The target was a DUF6455 domain-containing protein from Rhodobacterales, possibly a single domain of the full protein. Its binding site was mostly helical, with hydrophobic side chains set among polar and charged ones.

Target sequence: MTTPVPQREKMRRHTALFDDMAHRVGVDLQDSAISGALTMDEISHAVARCCGCDAPQHCAGLLRREVPMERPPNYCRNGDLLMRLKGDT

Starting nanobody, numbered sequentially along the chain: EVQLVESGGGVVQPGGSLRLSCAASGFTFSRHTMYWYRQAAGIERELIASISSSGRIYYVDSVKGRFTISRDNSENTMYLQMNSLRAEDTGLYYCAKLRSFLLYLLFGGPGDAAVWGQGTLVTVSS

Predicted starting complex, target first:
Amino acid sequence: MTTPVPQREKMRRHTALFDDMAHRVGVDLQDSAISGALTMDEISHAVARCCGCDAPQHCAGLLRREVPMERPPNYCRNGDLLMRLKGDT
Amino acid sequence: EVQLVESGGGVVQPGGSLRLSCAASGFTFSRHTMYWYRQAAGIERELIASISSSGRIYYVDSVKGRFTISRDNSENTMYLQMNSLRAEDTGLYYCAKLRSFLLYLLFGGPGDAAVWGQGTLVTVSS
Repeated sequence: MTTPVPQREKMRRHTALFDDMAHRVGVDLQDSAISGALTMDEISHAVARCCGCDAPQHCAGLLRREVPMERPPNYCRNGDLLMRLKGDT
Repeated sequence: EVQLVESGGGVVQPGGSLRLSCAASGFTFSRHTMYWYRQAAGIERELIASISSSGRIYYVDSVKGRFTISRDNSENTMYLQMNSLRAEDTGLYYCAKLRSFLLYLLFGGPGDAAVWGQGTLVTVSS
């Protein structure tokens, strides 16, 4: 799979943000993937949704502060997915 | 900042036992899979055991039945009980947290994908 260098770096950044947000709200994406609750297609779509986020700097700042969270911020395009995965485990 | 500090290493005779500890800080320990790796001289680090946030445990075949991984989420600490030690178990033992499971999965390579402790040395010799 070939992606332009700036797009690949954007995908990398947002992959990390999505994974960090999942952990912050109590979702272990590795467990979700291994158990079958999260598919590779869903992972690809989640990263794409995160890449379209309007507030990535706010998200990154929130994650750096290490404040406990029960749910993602309202702007998170993966909020419904994460809350489903949190309930499935 | 994420910090992992290993302890409990030492020199033991073959057949002996050691208990390693990994004290974690700077992240929500209870929500992350934690890993033990070891590195013998001249060899790349190898995964030996992991324990997920839900308690799923993995061991490589060479340590099954001899090593036991556990975690205490109230103390932010992971443990490795090592029994029936052999000379080939000699090496530096690292605990690790992946920076991101998805980064590892989608972009490959362990480079900046893991956060490591400093390691604790285990020497098994007569």

The nanobody's CDR3 laid a run of hydrophobic residues across target T15, F18, L29, M40 and I43 and hydrogen bonded to D19. CDR1 met target H23, D28 and Q30, while the serines of CDR2 bonded to the acidic pair D28 and D31.

All structures and binding effects here were computed and would need experimental confirmation. Each step made swaps in the parent, the best binder design up to that point.

## Step 1: R56S and L106T

Binder R56 in CDR2 only grazed target D31, I34 and S35, while L106 in CDR3 rested against target I43. The predicted binding outlook for the pair of swaps was negative, and the parent stayed. The variant could not be placed reliably on the target. A shorter, more polar threonine may have covered I43 poorly, though losing the arginine could also have mattered.

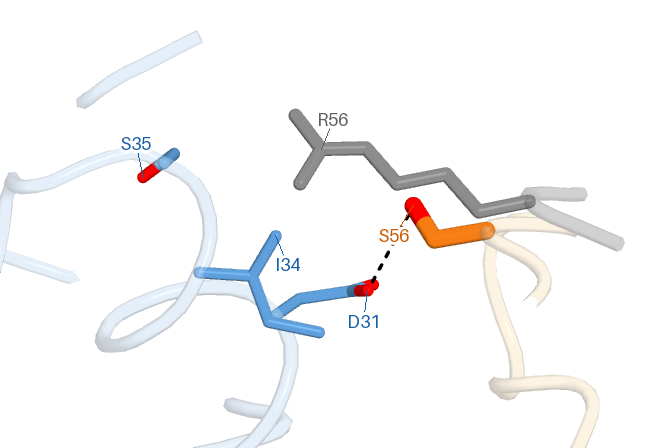
R56S beside target D31, I34 and S35, with the old side chain gray, the new one orange and target residues blue. Throughout, dashed lines are the polar contacts of just the one model drawn; the text goes by what most predictions agree on, which may be fewer bonds.

## Step 2: H32L and F101T

Binder H32 lay against target H23. F101 covered target L29, Q30 and A33, and its backbone bonded to D19. Under this variant, interaction with the target was predicted to be strongly disfavoured, and both swaps were dropped. No dependable pose emerged. Threonine was probably too small to replace the phenyl ring, and leucine offered H23 no polar partner.

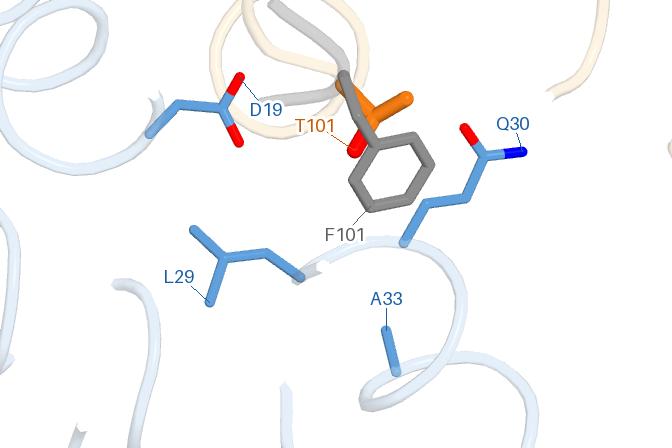
F101T with target D19, L29, Q30 and A33.

## Step 3: G26D and S54G

Binder G26 brushed target E66, and S54 bonded to target D31 through both backbone and side chain. There was reason to expect neither stronger nor weaker binding, so the parent remained. The new aspartate found no steady partner. G54 kept the backbone bond, while binder S53 lost its bond to D31, suggesting that this network had some slack.

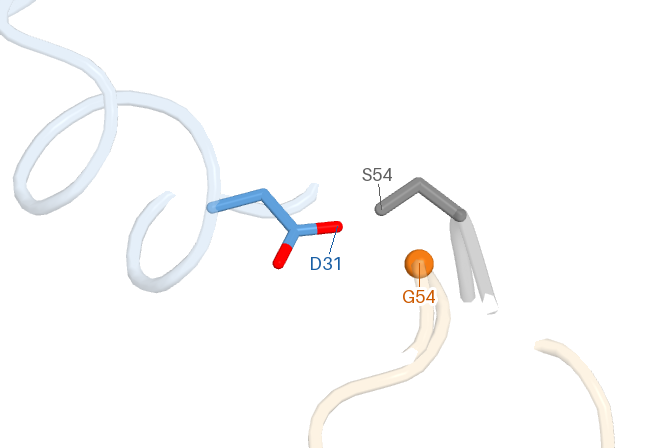
S54G next to target D31.

## Step 4: Y35L and F101N

Binder Y35 hydrogen bonded to target Q30, which F101 also covered along with L29 and A33. With these swaps in place, the target was predicted to be engaged far worse than by the parent, which was kept. The pose was uncertain. Removing a hydroxyl and both aromatic rings plausibly left the helix around Q30 with little to hold it.

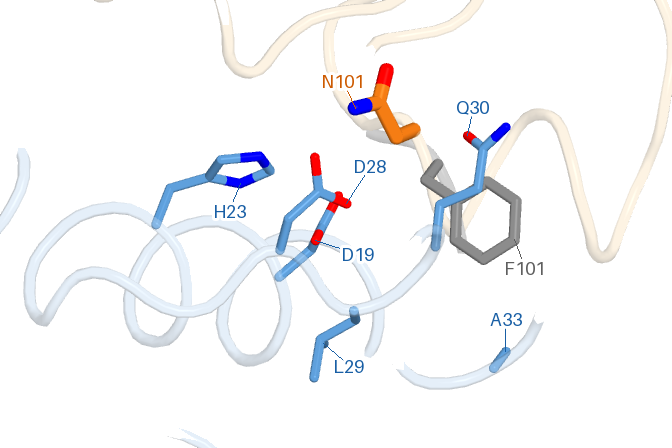
F101N among target D19, L29, Q30 and A33.

## Step 5: F101I and L102T

Binder F101 lay over target L29, Q30 and A33, and L102 nestled among T15, F18, D19, L29 and I43. Both backbones bonded to D19. Introduced into the binder, the swaps gave a severely compromised predicted affinity and were discarded. No reliable complex was obtained. Both replacements branch close to the backbone, which may have distorted the loop as well as reducing its hydrophobic reach.

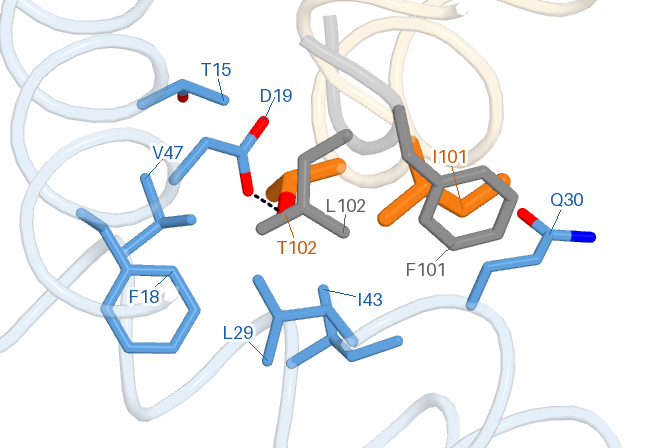
F101I and L102T with target T15, F18, D19, L29, Q30 and I43.

## Step 6: Y104S and G111E

Neither Y104 nor G111, both in the binder's CDR3, had a steady target contact. The computed binding outlook was neutral, and the parent stood. S104 remained unengaged and E111 only skimmed target R12, with no salt bridge. Elsewhere, binder R31 gained a bond to the backbone of target H23, while CDR2 lost some bonding to D31. The swapped positions seemed peripheral to the interface.

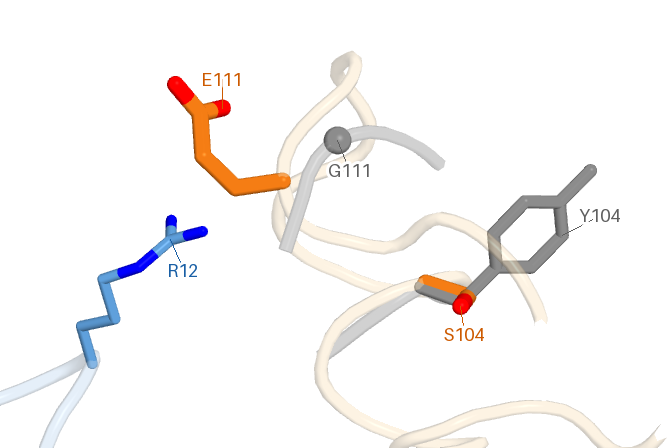
G111E and Y104S, shown with target R12.

## Step 7: H32N and F107T

Binder H32 leaned on target H23, and F107 spread across target R8, M11, R12 and T15. Under this variant, the modelled interaction was disfavoured, and neither swap was kept. Its contacts could not be assigned with confidence. Threonine probably could not span the surface the ring had covered, although the effect of H32N was not separated.

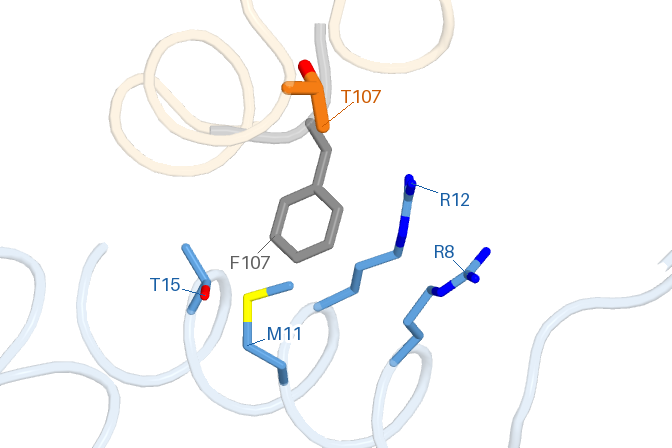
F107T with target R8, M11, R12 and T15.

## Step 8: R31F and I57T

Binder R31 touched target G26 and made a backbone bond to H23, whereas I57 had no lasting contact. Binding was expected to be about as strong as before, and the parent was retained. F31 kept the backbone bond and settled against target E66, while T57 stayed free. Binder S50 gained a bond to target Q30 as S53 and S54 lost bonds to D31, so gains and losses may have cancelled.

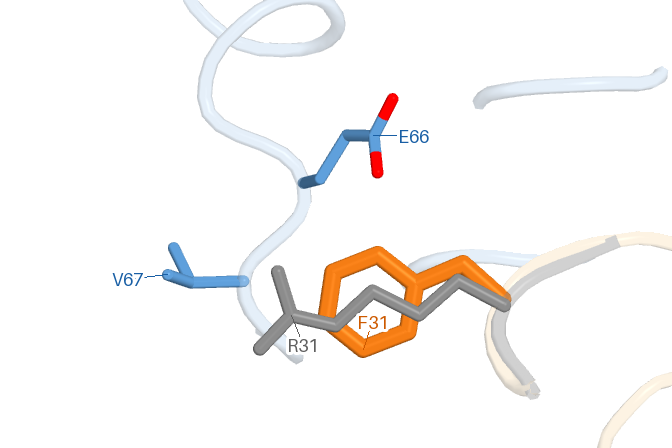
R31F with target E66 and V67, the old binder laid onto the new pose.

## Step 9: F101A and F107W

Binder F101 covered target L29, Q30 and A33, and F107 covered R8, M11, R12 and T15. With alanine and tryptophan in place, modelled engagement was worse than the parent's, and the variant was set aside. It had no trustworthy pose. Losing the ring at 101 was a likely cost, and whether the larger ring at 107 helped or hurt remained unknown.

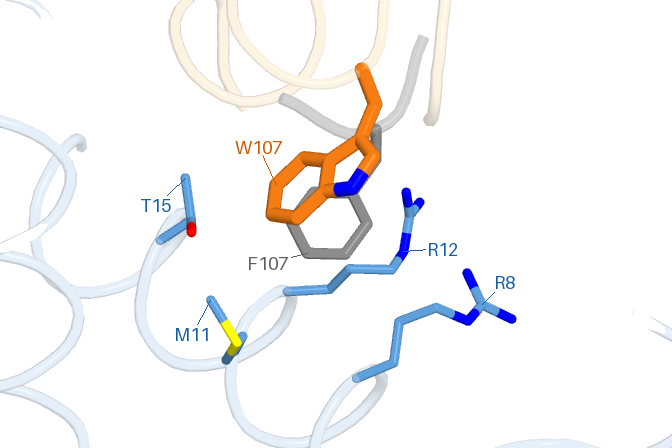
F107W beside target R8, M11, R12 and T15.

## Step 10: Y35S and F101N

These swaps replaced binder Y35, which bonded to target Q30, and F101, which sat on L29, Q30 and A33. Together they gave a compromised predicted affinity, leaving the parent unchanged. The binding geometry was unresolved. The loss was smaller than in step 4, which differed only at position 35, so in this background a small polar residue seemed to suit that position better than leucine.

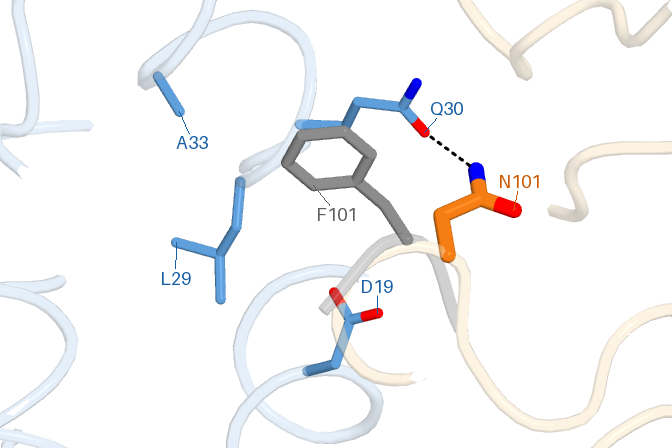
F101N near target D19, L29, Q30 and A33.

## Step 11: R31S and F107Y

Binder R31 met target G26 and bonded to H23 through its backbone, while F107 lay along target R8, M11, R12 and T15. The predicted binding outlook was strongly positive, and this variant became the parent.

S31 kept the backbone bond and added both a side-chain hydrogen bond and close packing with target H23. Neighbouring binder H32 also gained a bond to H23. Y107 had a narrower footprint, on target R12 and T15. A small hydroxyl side chain plausibly let CDR1 fit around the histidine, whose ring can donate or accept hydrogen bonds, but neither swap was tested alone.

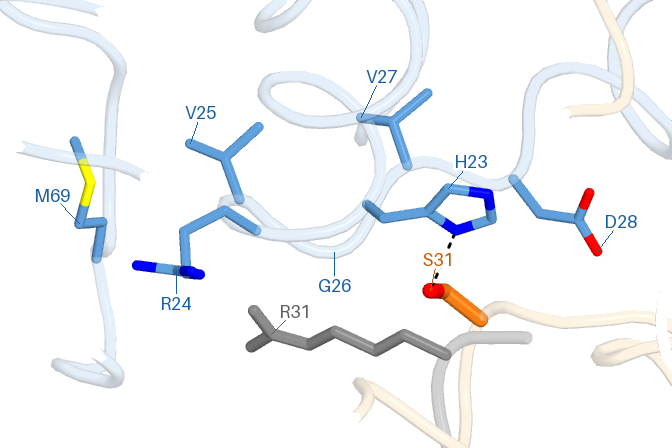
R31S with target H23, R24, G26 and D28.

## Step 12: S31F and Y107F

Binder S31 was bonded to and nestled against target H23, and Y107 rested on target R12 and T15. Under this variant, interaction was computed to be strongly disfavoured, so S31 and Y107 stayed. F107 regained target R8 and M11, but F31 touched target G26 in place of H23, and CDR2 lost bonds to D31. This suggested that the polar contacts with H23, the tyrosine hydroxyl or both mattered more than a broad footprint at 107.

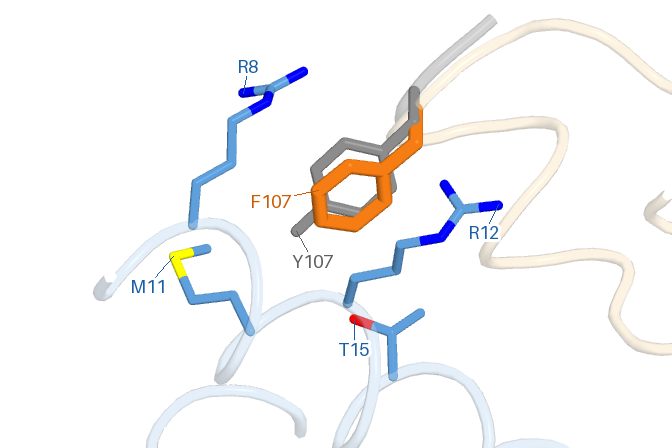
Y107F against target R8, M11, R12 and T15.

## Step 13: T28I and A114Y

Binder T28 in CDR1 touched target H23, and A114 in CDR3 had no steady partner. There was reason to expect stronger binding, and both swaps were carried into a new parent. I28 lay against target R24, where its hydrocarbon side chain may have suited the aliphatic stem of the arginine. Y114 made no stable contact. The contacts therefore pointed to I28, though an indirect contribution from Y114 could not be excluded.

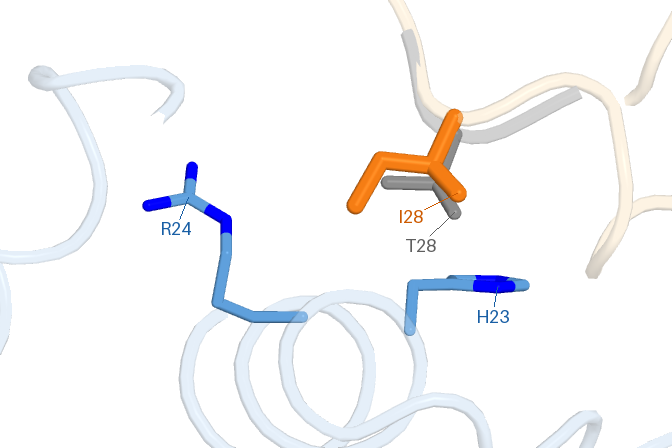
T28I with target H23 and R24.

## Step 14: F101R and L103D

Binder F101 sat on target L29, Q30 and A33, and L103 on R12, T15 and A16. With the two charges in place, predicted engagement was far worse than the parent's, and they were rejected. No convincing pose was found. Burying charged groups on these surfaces would probably be costly, even with target R12 available as a partner for the aspartate.

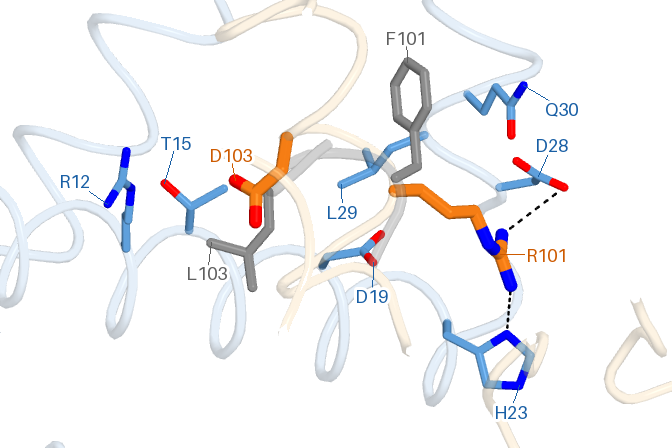
F101R and L103D among target R12, T15, D19, L29 and Q30.

## Step 15: S100K and L106F

Binder S100 hydrogen bonded to target D19, and L106 touched target I43. Introduced together, the swaps lowered the predicted affinity and were not kept. K100 reached target A16 and formed a salt bridge with D20, and F106 spread over T15, M40 and I43. However, the serine's bond to D19 vanished, binder I28 left target R24, and F101 left A33. The larger residues may have won their contacts by shifting the binder out of a better fit.

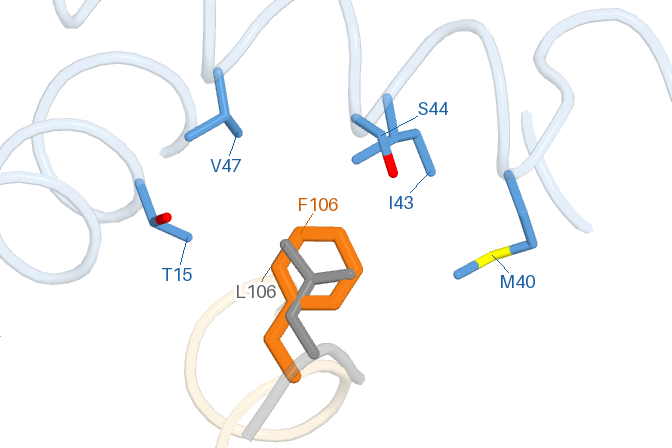
L106F with target T15, M40 and I43.

## Step 16: S53Y and R56Y

Binder S53 bonded to target D28 and D31, and R56 rested on target I34 in this parent. The modelled binding outlook was strongly negative, so the parent held. The variant's placement was too uncertain to read contacts from. A tyrosine at 53 probably crowded a spot where serine had fitted closely against D28, though R56Y may have shared the cost.

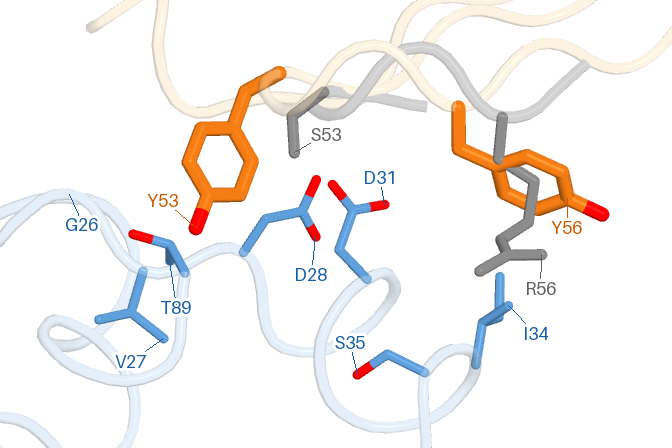
S53Y and R56Y near target D28, D31, I34 and S35.

## Step 17: S54N and L102H

Binder S54 bonded to target D31, and L102 filled the space among target T15, F18, D19, L29 and I43. Under this variant, the predicted interaction was heavily disfavoured, and the swaps were dropped. No pose could be trusted. Position 54 had tolerated glycine in step 3, making a polar histidine in leucine's largely hydrophobic seat the likelier cause.

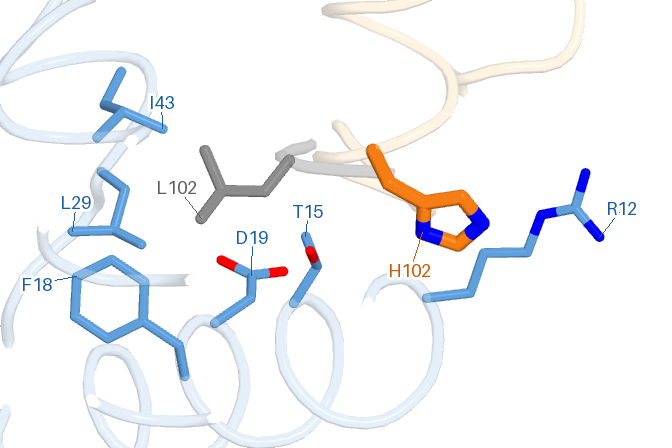
L102H among target T15, F18, D19, L29 and I43.

## Step 18: S52R and S53D

Binder S52 bonded to target D31, and S53 to both D28 and D31. There was reason to expect much weaker binding, and the parent was kept. R52 lay against target D31 and I34 without a salt bridge. D53 bonded to the backbone of D28 but brought its negative charge close to both target aspartates. Repulsion and the lost serine bonds probably outweighed the new contacts.

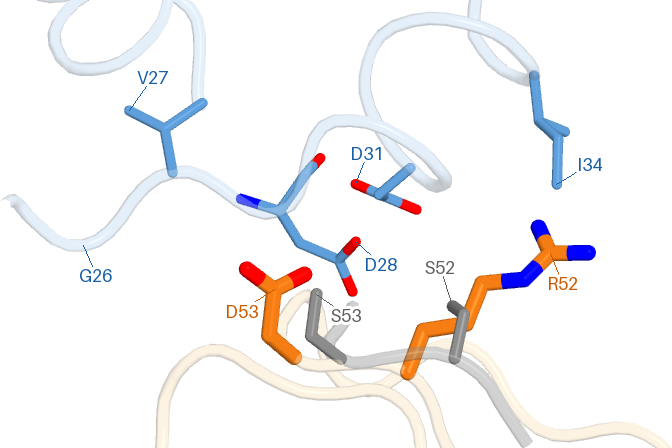
S52R and S53D with target D28, D31 and I34.

## Step 19: S100A and L103T

Binder S100 bonded to target D19, and L103 covered target R12, T15 and A16. With these swaps in place, computed engagement fell far below the parent's, and neither was adopted. A100 scarcely reached D19. T103 gained a backbone bond to D19 but gave up leucine's packing, and binder F101 lost its own backbone bond there. Poorer anchoring and less cover of the helix may both have contributed.

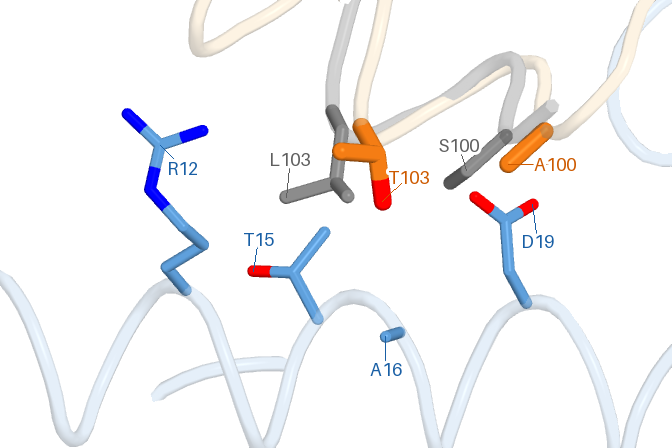
S100A and L103T with target R12, T15, A16 and D19.

## The resulting design

The best design came from step 13 and carried T28I, R31S, F107Y and A114Y. Its interface was confidently modelled, and its predicted binding was far better than that of the starting nanobody.

Final sequence: EVQLVESGGGVVQPGGSLRLSCAASGFIFSSHTMYWYRQAAGIERELIASISSSGRIYYVDSVKGRFTISRDNSENTMYLQMNSLRAEDTGLYYCAKLRSFLLYLLYGGPGDAYVWGQGTLVTVSS

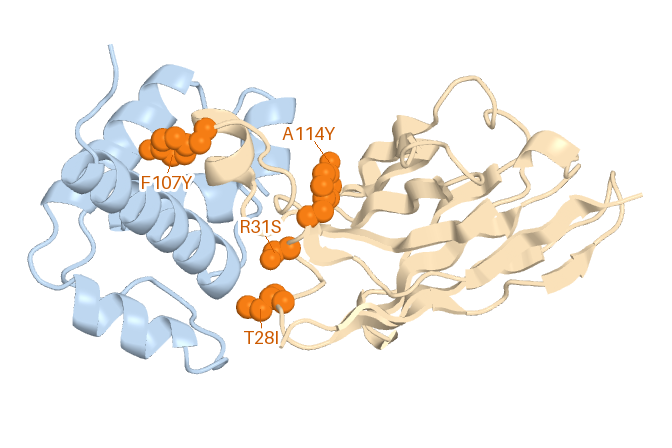
The whole final complex, with the target pale blue, the binder pale orange and the side chains that differ from the start as orange spheres.

Because swaps came in pairs, the preferences of single positions remained inferences. The predictions favoured a hydrophobic CDR3: an aromatic F101 over target L29, Q30 and A33, L102 among F18, L29 and I43, and L103 and L106 against the neighbouring helical surfaces. Every variant that changed one of these had weaker predicted binding. Position 107 appeared to suit a ring, with tyrosine over target R12 and T15 in the best design.

Around that core, the predictions favoured small hydrogen-bonding side chains: binder S100 for target D19, S52 and S53 for the acidic D28 and D31 patch, and S31, alongside H32, for target H23. Binder T33 and Y35 held target Q30, and a hydrophobic I28 met R24. Binder positions 26, 54, 57, 104 and 111 each tolerated a swap.

The predictions argued against small, polar or charged replacements in the CDR3 core, bulky residues at binder positions 52 and 53, negative charge facing target D28 and D31, and new contacts gained at the expense of the bonds to target D19.